# Designing a minibinder for a Microbacterium SGNH hydrolase

The target is an SGNH hydrolase domain-containing protein from Microbacterium, possibly just one domain of it. The site comprises two strands and the helices and loops around them. The binder is a 64-residue miniprotein. All structures and binding effects here are computed, not measured.

Target sequence: MALETFFKGACPWSTTPLATGGSFGTACSDWRAGVADELAAREFDVVFTAAISNTPYSAAGFESPHAAAVAGYQEAWATMTDRGIPVVTVIDNPGWETDPNKCLRTRDAIECEGLRTDVLTANDPLRDAADGASNVTLLDFTDVYCNDDTCPAVVGGANVYRDQDHLTVTFVDSLAPQYVEAIQEAMASRGN

Starting binder: MNRITIRISEDGVEVKVEFDDDDPDLDEIVKQAVIFAKPLYKVFGDDGKIAIVMDYSPYLFAIS

The predicted pose of the binder on its target:
């Protein structure tokens, strides 16, 4: 098996320009062009993609920033789905105002939780993007992170968060049955 | 460009890393990428080819 991970902090795989310009906007644009070249030059069975839910996109030429986000994800994904290569994407994990591990160091784990409304983005653009796209699978772990009202810092005896918005290795490993199944299901739809 | 290549076979695991940013936690990124990849090998076998494209490392602190 060959697994190729392409990543750049705060630079999503999308065709929509960031609202921020300058040297980072150029570096993000250059990275996106390099990723497009690498994907086009190779045969892949599947693309797995993640993006933060609050990227500040330029809304120029769109009805809203949300519409701009949705269009940019769909256009990027289509470069692979038009080749018959499925895309799997994932809803963003909870993000904390304060590192939940600070709570865990000083309090009982049952006390260390955030409100769903505080730690989740209300309308992740990946949901509407995947709903309007062919050969794209949306993976949503929100109910694994959270109960009805709150999102605990510890789930199933494991620390969920490395910091304010990254998952621990232990917790990601525990999600393997679900993300492996989603990738298998995407592969089963290949060639349609 | 920032890229991690993982090859898994009956002979073991090979990892190649390419960084052109000043990301300070390379060893942790590699560890997490290998852990993510291993369950996929059981399903895809020697011939599987998977791309991962993301705007952050789920393996690092999101300070960018």
């Amino acid at each position: 098996m060959a697994l190729e991970t392409f990543f750049k902090g705060a630079c999503p795989w999308s065709t929509t320009p960031l609202a921020t310009g300058g040297s980072f906007g150029t570096a993000c644009s250059d990275w996106r062009a390099g990723v497009a070249d690498e994907l086009a030059a190779r045969e892949f069975d599947v693309v797995f993609t993640a993006a933060i839910s609050n990227t500040p996109y330029s809304a120029a030429g769109f009805e809203s920033p949300h519409a701009a986000a949705v269009a940019g994800y769909q256009e990027a994904w289509a470069t692979m789905t038009d080749r018959g290569i499925p895309v799997v994407t994932v809803i963003d994990n909870p993000g904390w105002e304060t590192d939940p591990n600070k709570c865990l160091r000083t309090r009982d784990a049952i006390e260390c939780e955030g409100l769903r409304t505080d730690v989740l983005t209300a309308n992740d653009p990946l949901r509407d993007a995947a709903d309007g796209a062919s050969n794209v699978t949306l993976l949503d772990f929100t109910d694994v992170y959270c109960n009805d009202d709150t999102c605990p810092a510890v789930v199933g005896g494991a620390n969920v968060y490395r910091d304010q918005d990254h998952l621990t290795v232990t917790f990601v490993d525990s999600l393997a049955p679900q993300y492996v199944e989603a990738i298998q299901e995407a592969m089963a739809s290949r060639g349609n | 460009m920032n890229r991690i290549t993982i090859r898994i076979s009956e002979d073991g695991v090979e990892v190649k890393v390419e960084f052109d940013d000043d990301d300070p936690d390379l060893d942790e990124i590699v560890k997490q990428a290998v852990i993510f990849a291993k369950p996929l090998y059981k399903v895809f076998g020697d011939d599987g080819k998977i791309a991962i494209v993301m705007d952050y490392s789920p393996y690092l602190f999101a300070i960018s």

Each variant is compared with the reference, the best design so far. Target residues are labelled as such, and all others belong to the binder.

## Arg3→Lys/Ile6→Thr

In the first strand, Arg3 touches target Phe6 and forms a salt bridge with Glu38, near the target's like-charged Arg42. Ile6 packs against target Leu3 and pairs with its backbone. What do lysine and threonine bring?

The variant is expected to be a stronger binder and becomes the reference. Lys3 keeps arginine's contacts, while Thr6 keeps only the backbone bond. Both suit an exposed strand, but the contacts do not explain the gain.

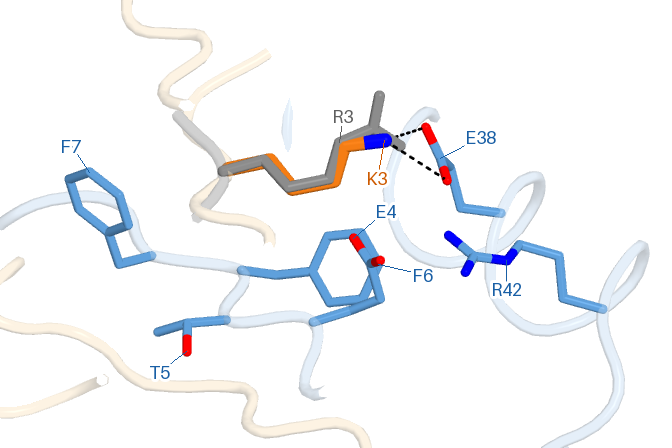
Arg3→Lys near target Phe6, Glu38 and Arg42, with the old side chain gray, the new one orange and target residues blue. These views use one predicted model apiece and draw its polar contacts as dashes; the text counts only contacts that most of the models share.

## Leu40→Phe/Ile50→Pro

Helical Leu40 rests against target Met1, Val180 and Ile183. Ile50, in the third strand, touches target Leu3 and Val46 and pairs with the backbone of target Ala2 and Glu4. How do two ring-bearing replacements fare?

A much weaker binder is expected, with no reliable placement on the target. Proline lacks an amide hydrogen and probably interrupts strand pairing, though Phe40 may also crowd its neighbours.

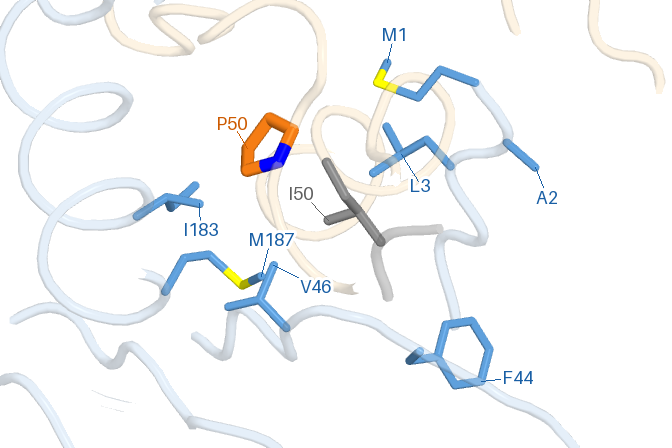
Ile50→Pro, overlaid on the earlier pose, near target Ala2, Leu3 and Val46.

## Asn2→His/Ala37→Gln

Asn2 packs against target Phe7 and hydrogen-bonds to its backbone, while helical Ala37 only grazes target Met1 and Leu3. Do larger polar side chains help?

This variant is expected to bind far more weakly. Gln37 reaches target Leu3 and Thr5, but His2 loses the hydrogen bonds to target Phe7. Those lost bonds, or a polar group intruding beneath the helix, could be responsible.

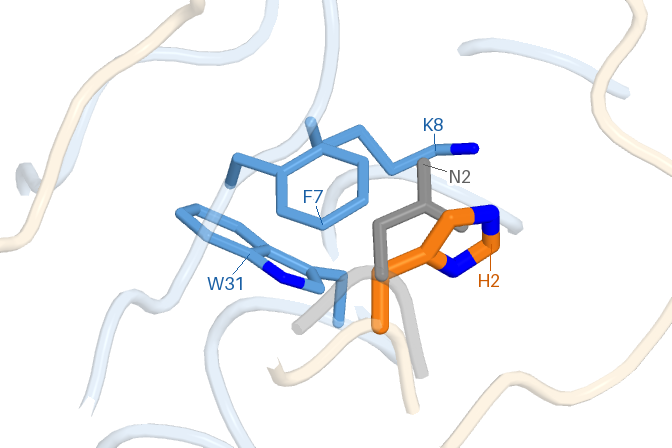
Asn2→His beside target Phe7, Lys8 and Trp31.

## Met1→Leu/Glu28→Ala

Met1 lies against target Trp31, Gly34 and Val35, and helical Glu28 touches target Arg162. What follows from shortening both?

The result is an expected weaker binder. Leu1 trades target Trp31 for Phe6 and Glu38, and Ala28 makes no lasting contact. Methionine's reach or glutamate's favorable charge may be missed.

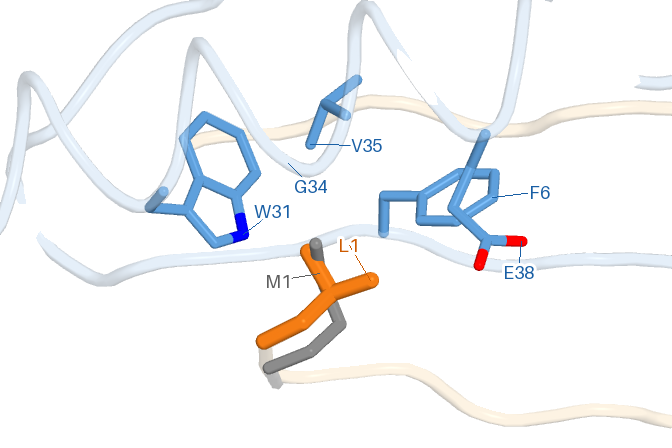
Met1→Leu near target Phe6, Trp31, Val35 and Glu38.

## Lys3→Glu/Asp47→Asn

Lys3 forms a salt bridge with target Glu38, and loop residue Asp47 brushes target Met1 and Asp45. What if one charge is reversed and the other removed?

Predicted binding is much weaker, and no convincing complex emerges. Repulsion between Glu3 and target Glu38 is plausible, although Asn47 may contribute.

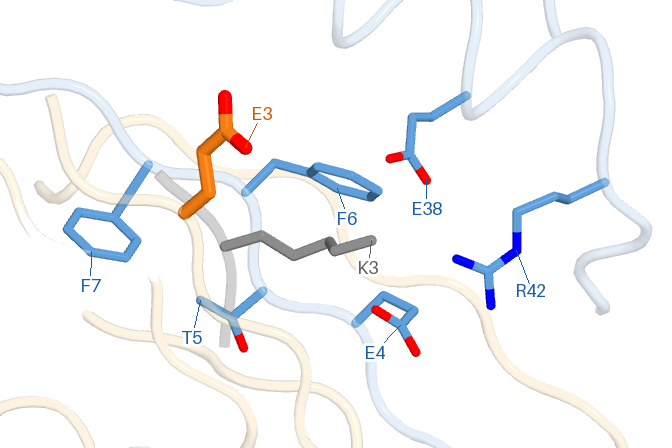
Lys3→Glu, overlaid on the earlier pose, near target Glu38 and Arg42.

## Met1→Trp

Met1 contacts the target helix at Trp31, Gly34 and Val35. How does a large aromatic residue compare?

It is expected to make a far weaker binder. Trp1 exchanges all three partners for target Phe6 and Glu38, and Asn2 loses its backbone pairing with target Phe7. The rigid ring probably cannot fit where flexible methionine does.

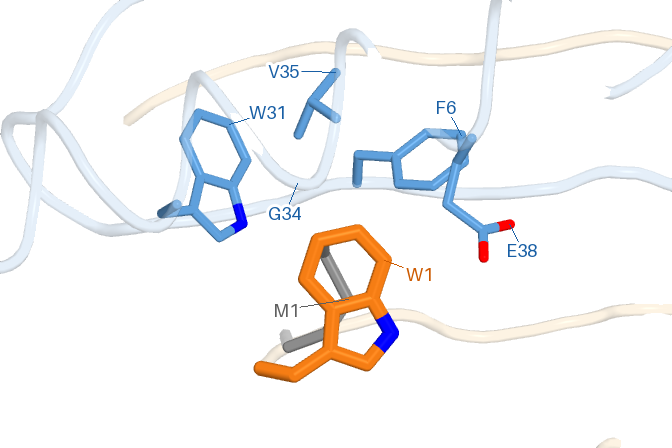
Met1→Trp near target Phe6, Trp31 and Glu38.

## Lys3→Tyr/Asp21→Trp

Lys3 and loop residue Asp21 form salt bridges with target Glu38 and Lys8, respectively. Can aromatic packing take their place?

A much weaker binder is expected, in a shifted pose. Trp21 packs against target Lys8 and Ala27, but Tyr3 makes only glancing contacts. Losing both charge pairs may outweigh the added packing.

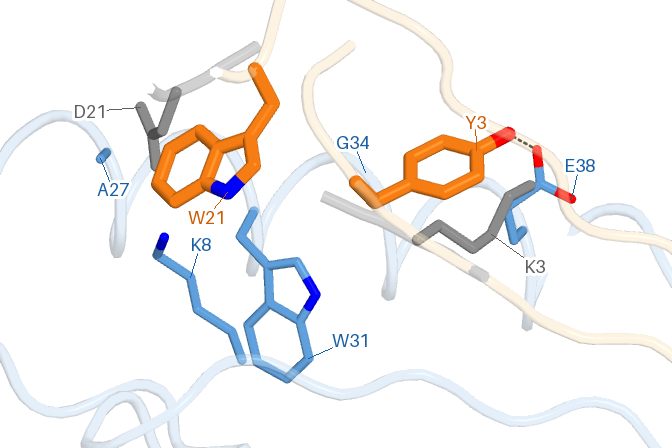
Lys3→Tyr/Asp21→Trp near target Lys8, Ala27 and Glu38, with the old binder overlaid on the new pose.

## Ile52→Val/Ala62→Gly

Ile52, in the third strand, touches target Leu3, Thr5 and Phe48 and pairs with the backbone of target Glu4 and Phe6. Ala62, in the tail, has no stable partner. What does trimming a carbon from each do?

It yields an expected stronger binder, the new reference. Val52 keeps isoleucine's contacts, Gly62's backbone bonds to target His166, and Phe36 and Pro39 gain packing. Valine may let the helix settle closer, or glycine may free the tail.

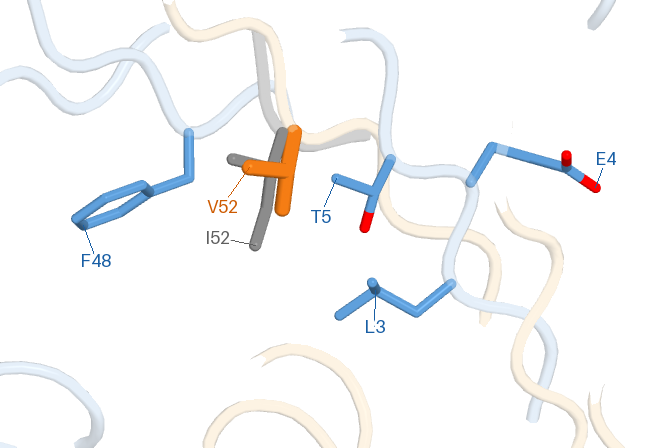
Ile52→Val among target Leu3, Thr5 and Phe48.

## Ala33→Ser

Helical Ala33 just grazes target Thr5. Does adding a hydroxyl matter?

Expected binding is about the same, so the reference stays. Ser33 remains on the fringe of that contact, probably too small to change much.

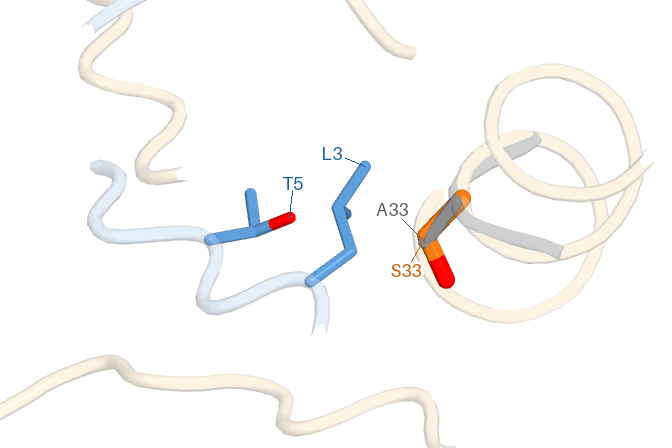
Ala33→Ser near target Leu3 and Thr5.

## Phe36→Gln

Helical Phe36 packs against target Leu3, Phe48 and Tyr179, and its backbone bonds to that tyrosine. How does glutamine do here?

The variant is expected to be a weaker binder. Gln36 only skims target Tyr179, suggesting that a polar amide fills this hydrophobic patch poorly.

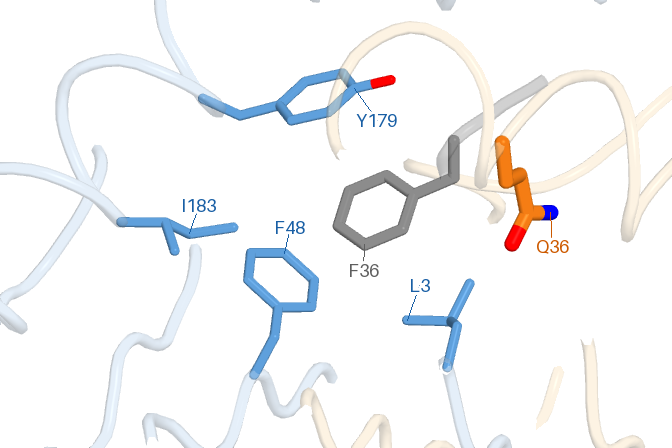
Phe36→Gln near target Leu3, Phe48 and Tyr179.

## Pro58→Gln

Pro58, in the tail, lightly touches target Ala50, His166 and Leu167. What does a longer, polar residue do?

Predicted binding hardly changes, and proline is retained. Gln58 packs against target His166 and Leu167 and bonds to the latter's backbone, perhaps only offsetting the loss of proline's rigidity.

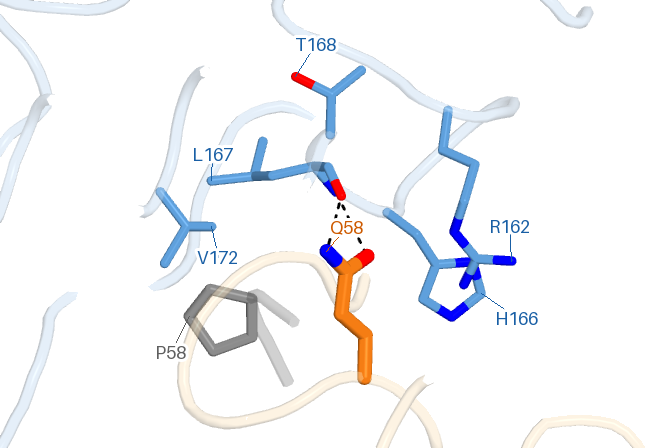
Pro58→Gln near target His166 and Leu167, with the old binder overlaid on the new pose.

## Ile4→Arg

In the first strand, Ile4 packs against target Phe7 and pairs with the backbone of target Thr5. How is a positive charge received?

A far weaker binder is expected. Arg4 loses contact, Asn2 releases target Phe7, and Lys16 pairs with the target strand instead. Removing the hydrophobic side chain apparently rearranges the pairing.

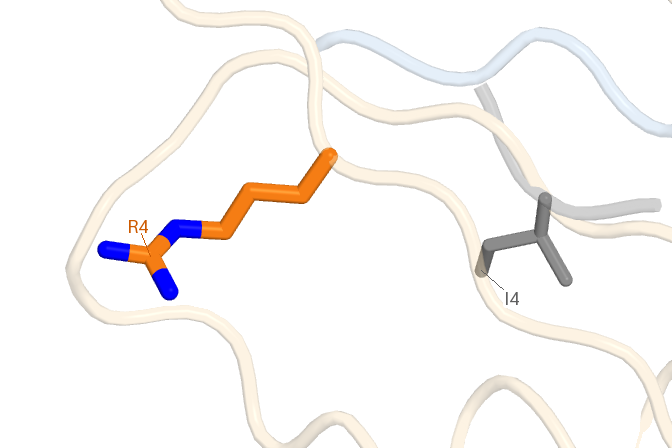
Ile4→Arg, with the old binder overlaid on the new pose and no target residue close enough to draw.

## Phe61→Pro

Phe61, in the tail, has no consistent contact with the target. What does proline change?

This variant is expected to be a stronger binder and becomes the reference. Pro61 merely brushes target Asn54, so contacts explain little. It may stiffen the tail or remove an idle hydrophobic ring.

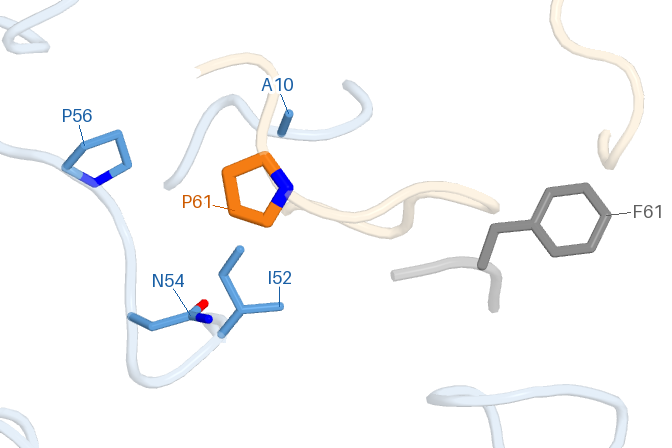
Phe61→Pro near target Ile52 and Asn54, with the old binder overlaid on the new pose.

## Gly48→Phe

Gly48, just before the third strand, pairs with the backbone of target Ala2. What comes of adding a ring?

The variant is expected to bind about equally well and is not kept. Phe48 of the binder preserves the pairing and touches target Met1, Asp45, Val46 and Met187. However, Phe36 and Pro39 lose some packing, which may cancel the gain.

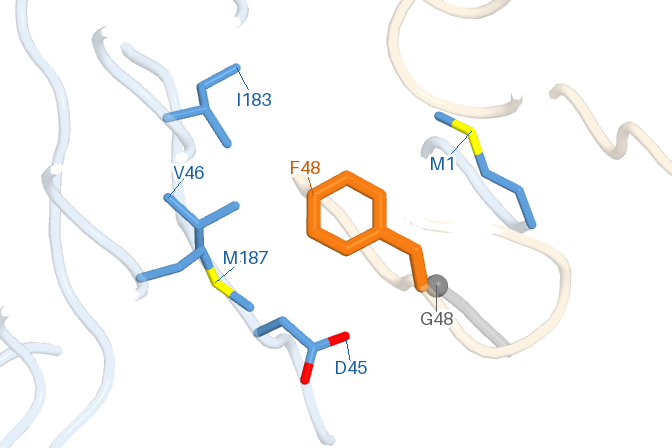
Gly48→Phe near target Met1, Val46 and Met187.

## Met1→Arg/Tyr56→Val

Met1 rests on target Trp31, Gly34 and Val35. Tyr56, in the tail, hydrogen-bonds to target Arg162 and packs against target His166. How do arginine and valine compare?

Together they make a much weaker expected binder. Arg1 swaps its packing for a salt bridge with target Glu38, and Val56 touches target Ile52 instead of tyrosine's partners. Either loss could be to blame.

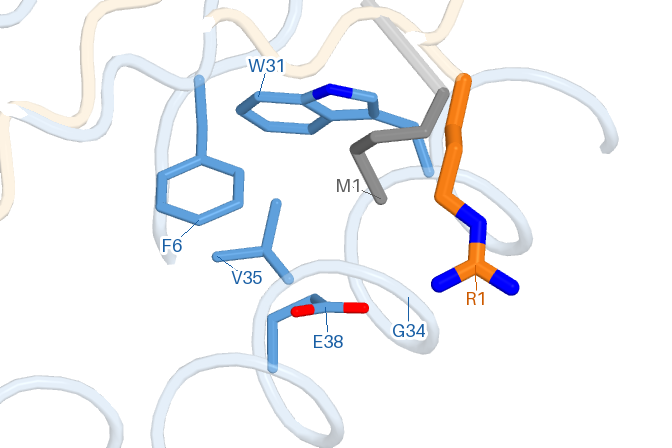
Met1→Arg near target Trp31, Val35 and Glu38.

## Ala37→Leu/Tyr41→Phe

On the helix, Ala37 now packs against target Leu3, and Tyr41 against target Met1. What does making both more hydrophobic do?

Binding is expected to be far weaker. Both contacts persist and Leu37 adds target Met1, but Pro39 loses target Tyr179 and Val180. Leucine may wedge the helix away, though the missing tyrosine hydroxyl could also matter.

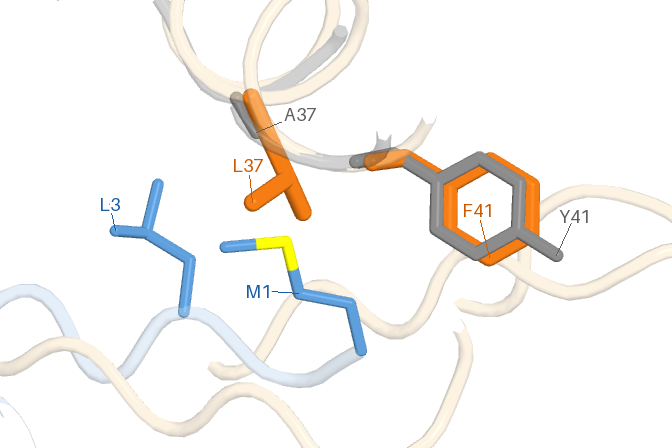
Ala37→Leu/Tyr41→Phe beside target Met1 and Leu3.

## What this target wants

The best design carries Arg3→Lys/Ile6→Thr/Ile52→Val/Phe61→Pro/Ala62→Gly. It has a confidently modelled interface and is expected to be a much stronger binder than the start.

Final binder: MNKITTRISEDGVEVKVEFDDDDPDLDEIVKQAVIFAKPLYKVFGDDGKIAVVMDYSPYLPGIS

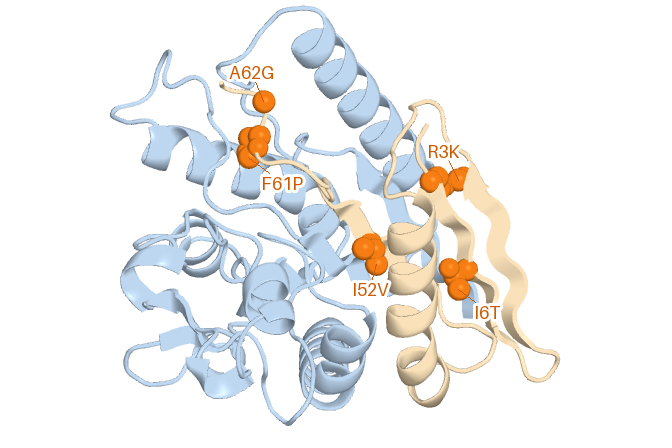
The final complex, with the target pale blue, the binder pale orange and substituted side chains as orange spheres.

The predictions favor a binder that pairs with the target's strands through residues 2–8 and 48–55, with hydrophobic side chains such as Ile4, Ile50 and Val52. They also favor flexible Met1 against target Trp31 and Val35, and aromatic Phe36 against target Leu3, Phe48 and Tyr179.

Evidence from paired substitutions is less direct, but supports Asn2, a positive residue at 3 facing target Glu38, small Ala37, and Tyr56 beside target His166. The tail does well with Pro61 and Gly62, while extra contacts at 48 and 58 bring no predicted benefit.

The predictions argue against bulk at position 1, arginine at 4, a polar residue at 36 and, more tentatively, proline within a pairing strand.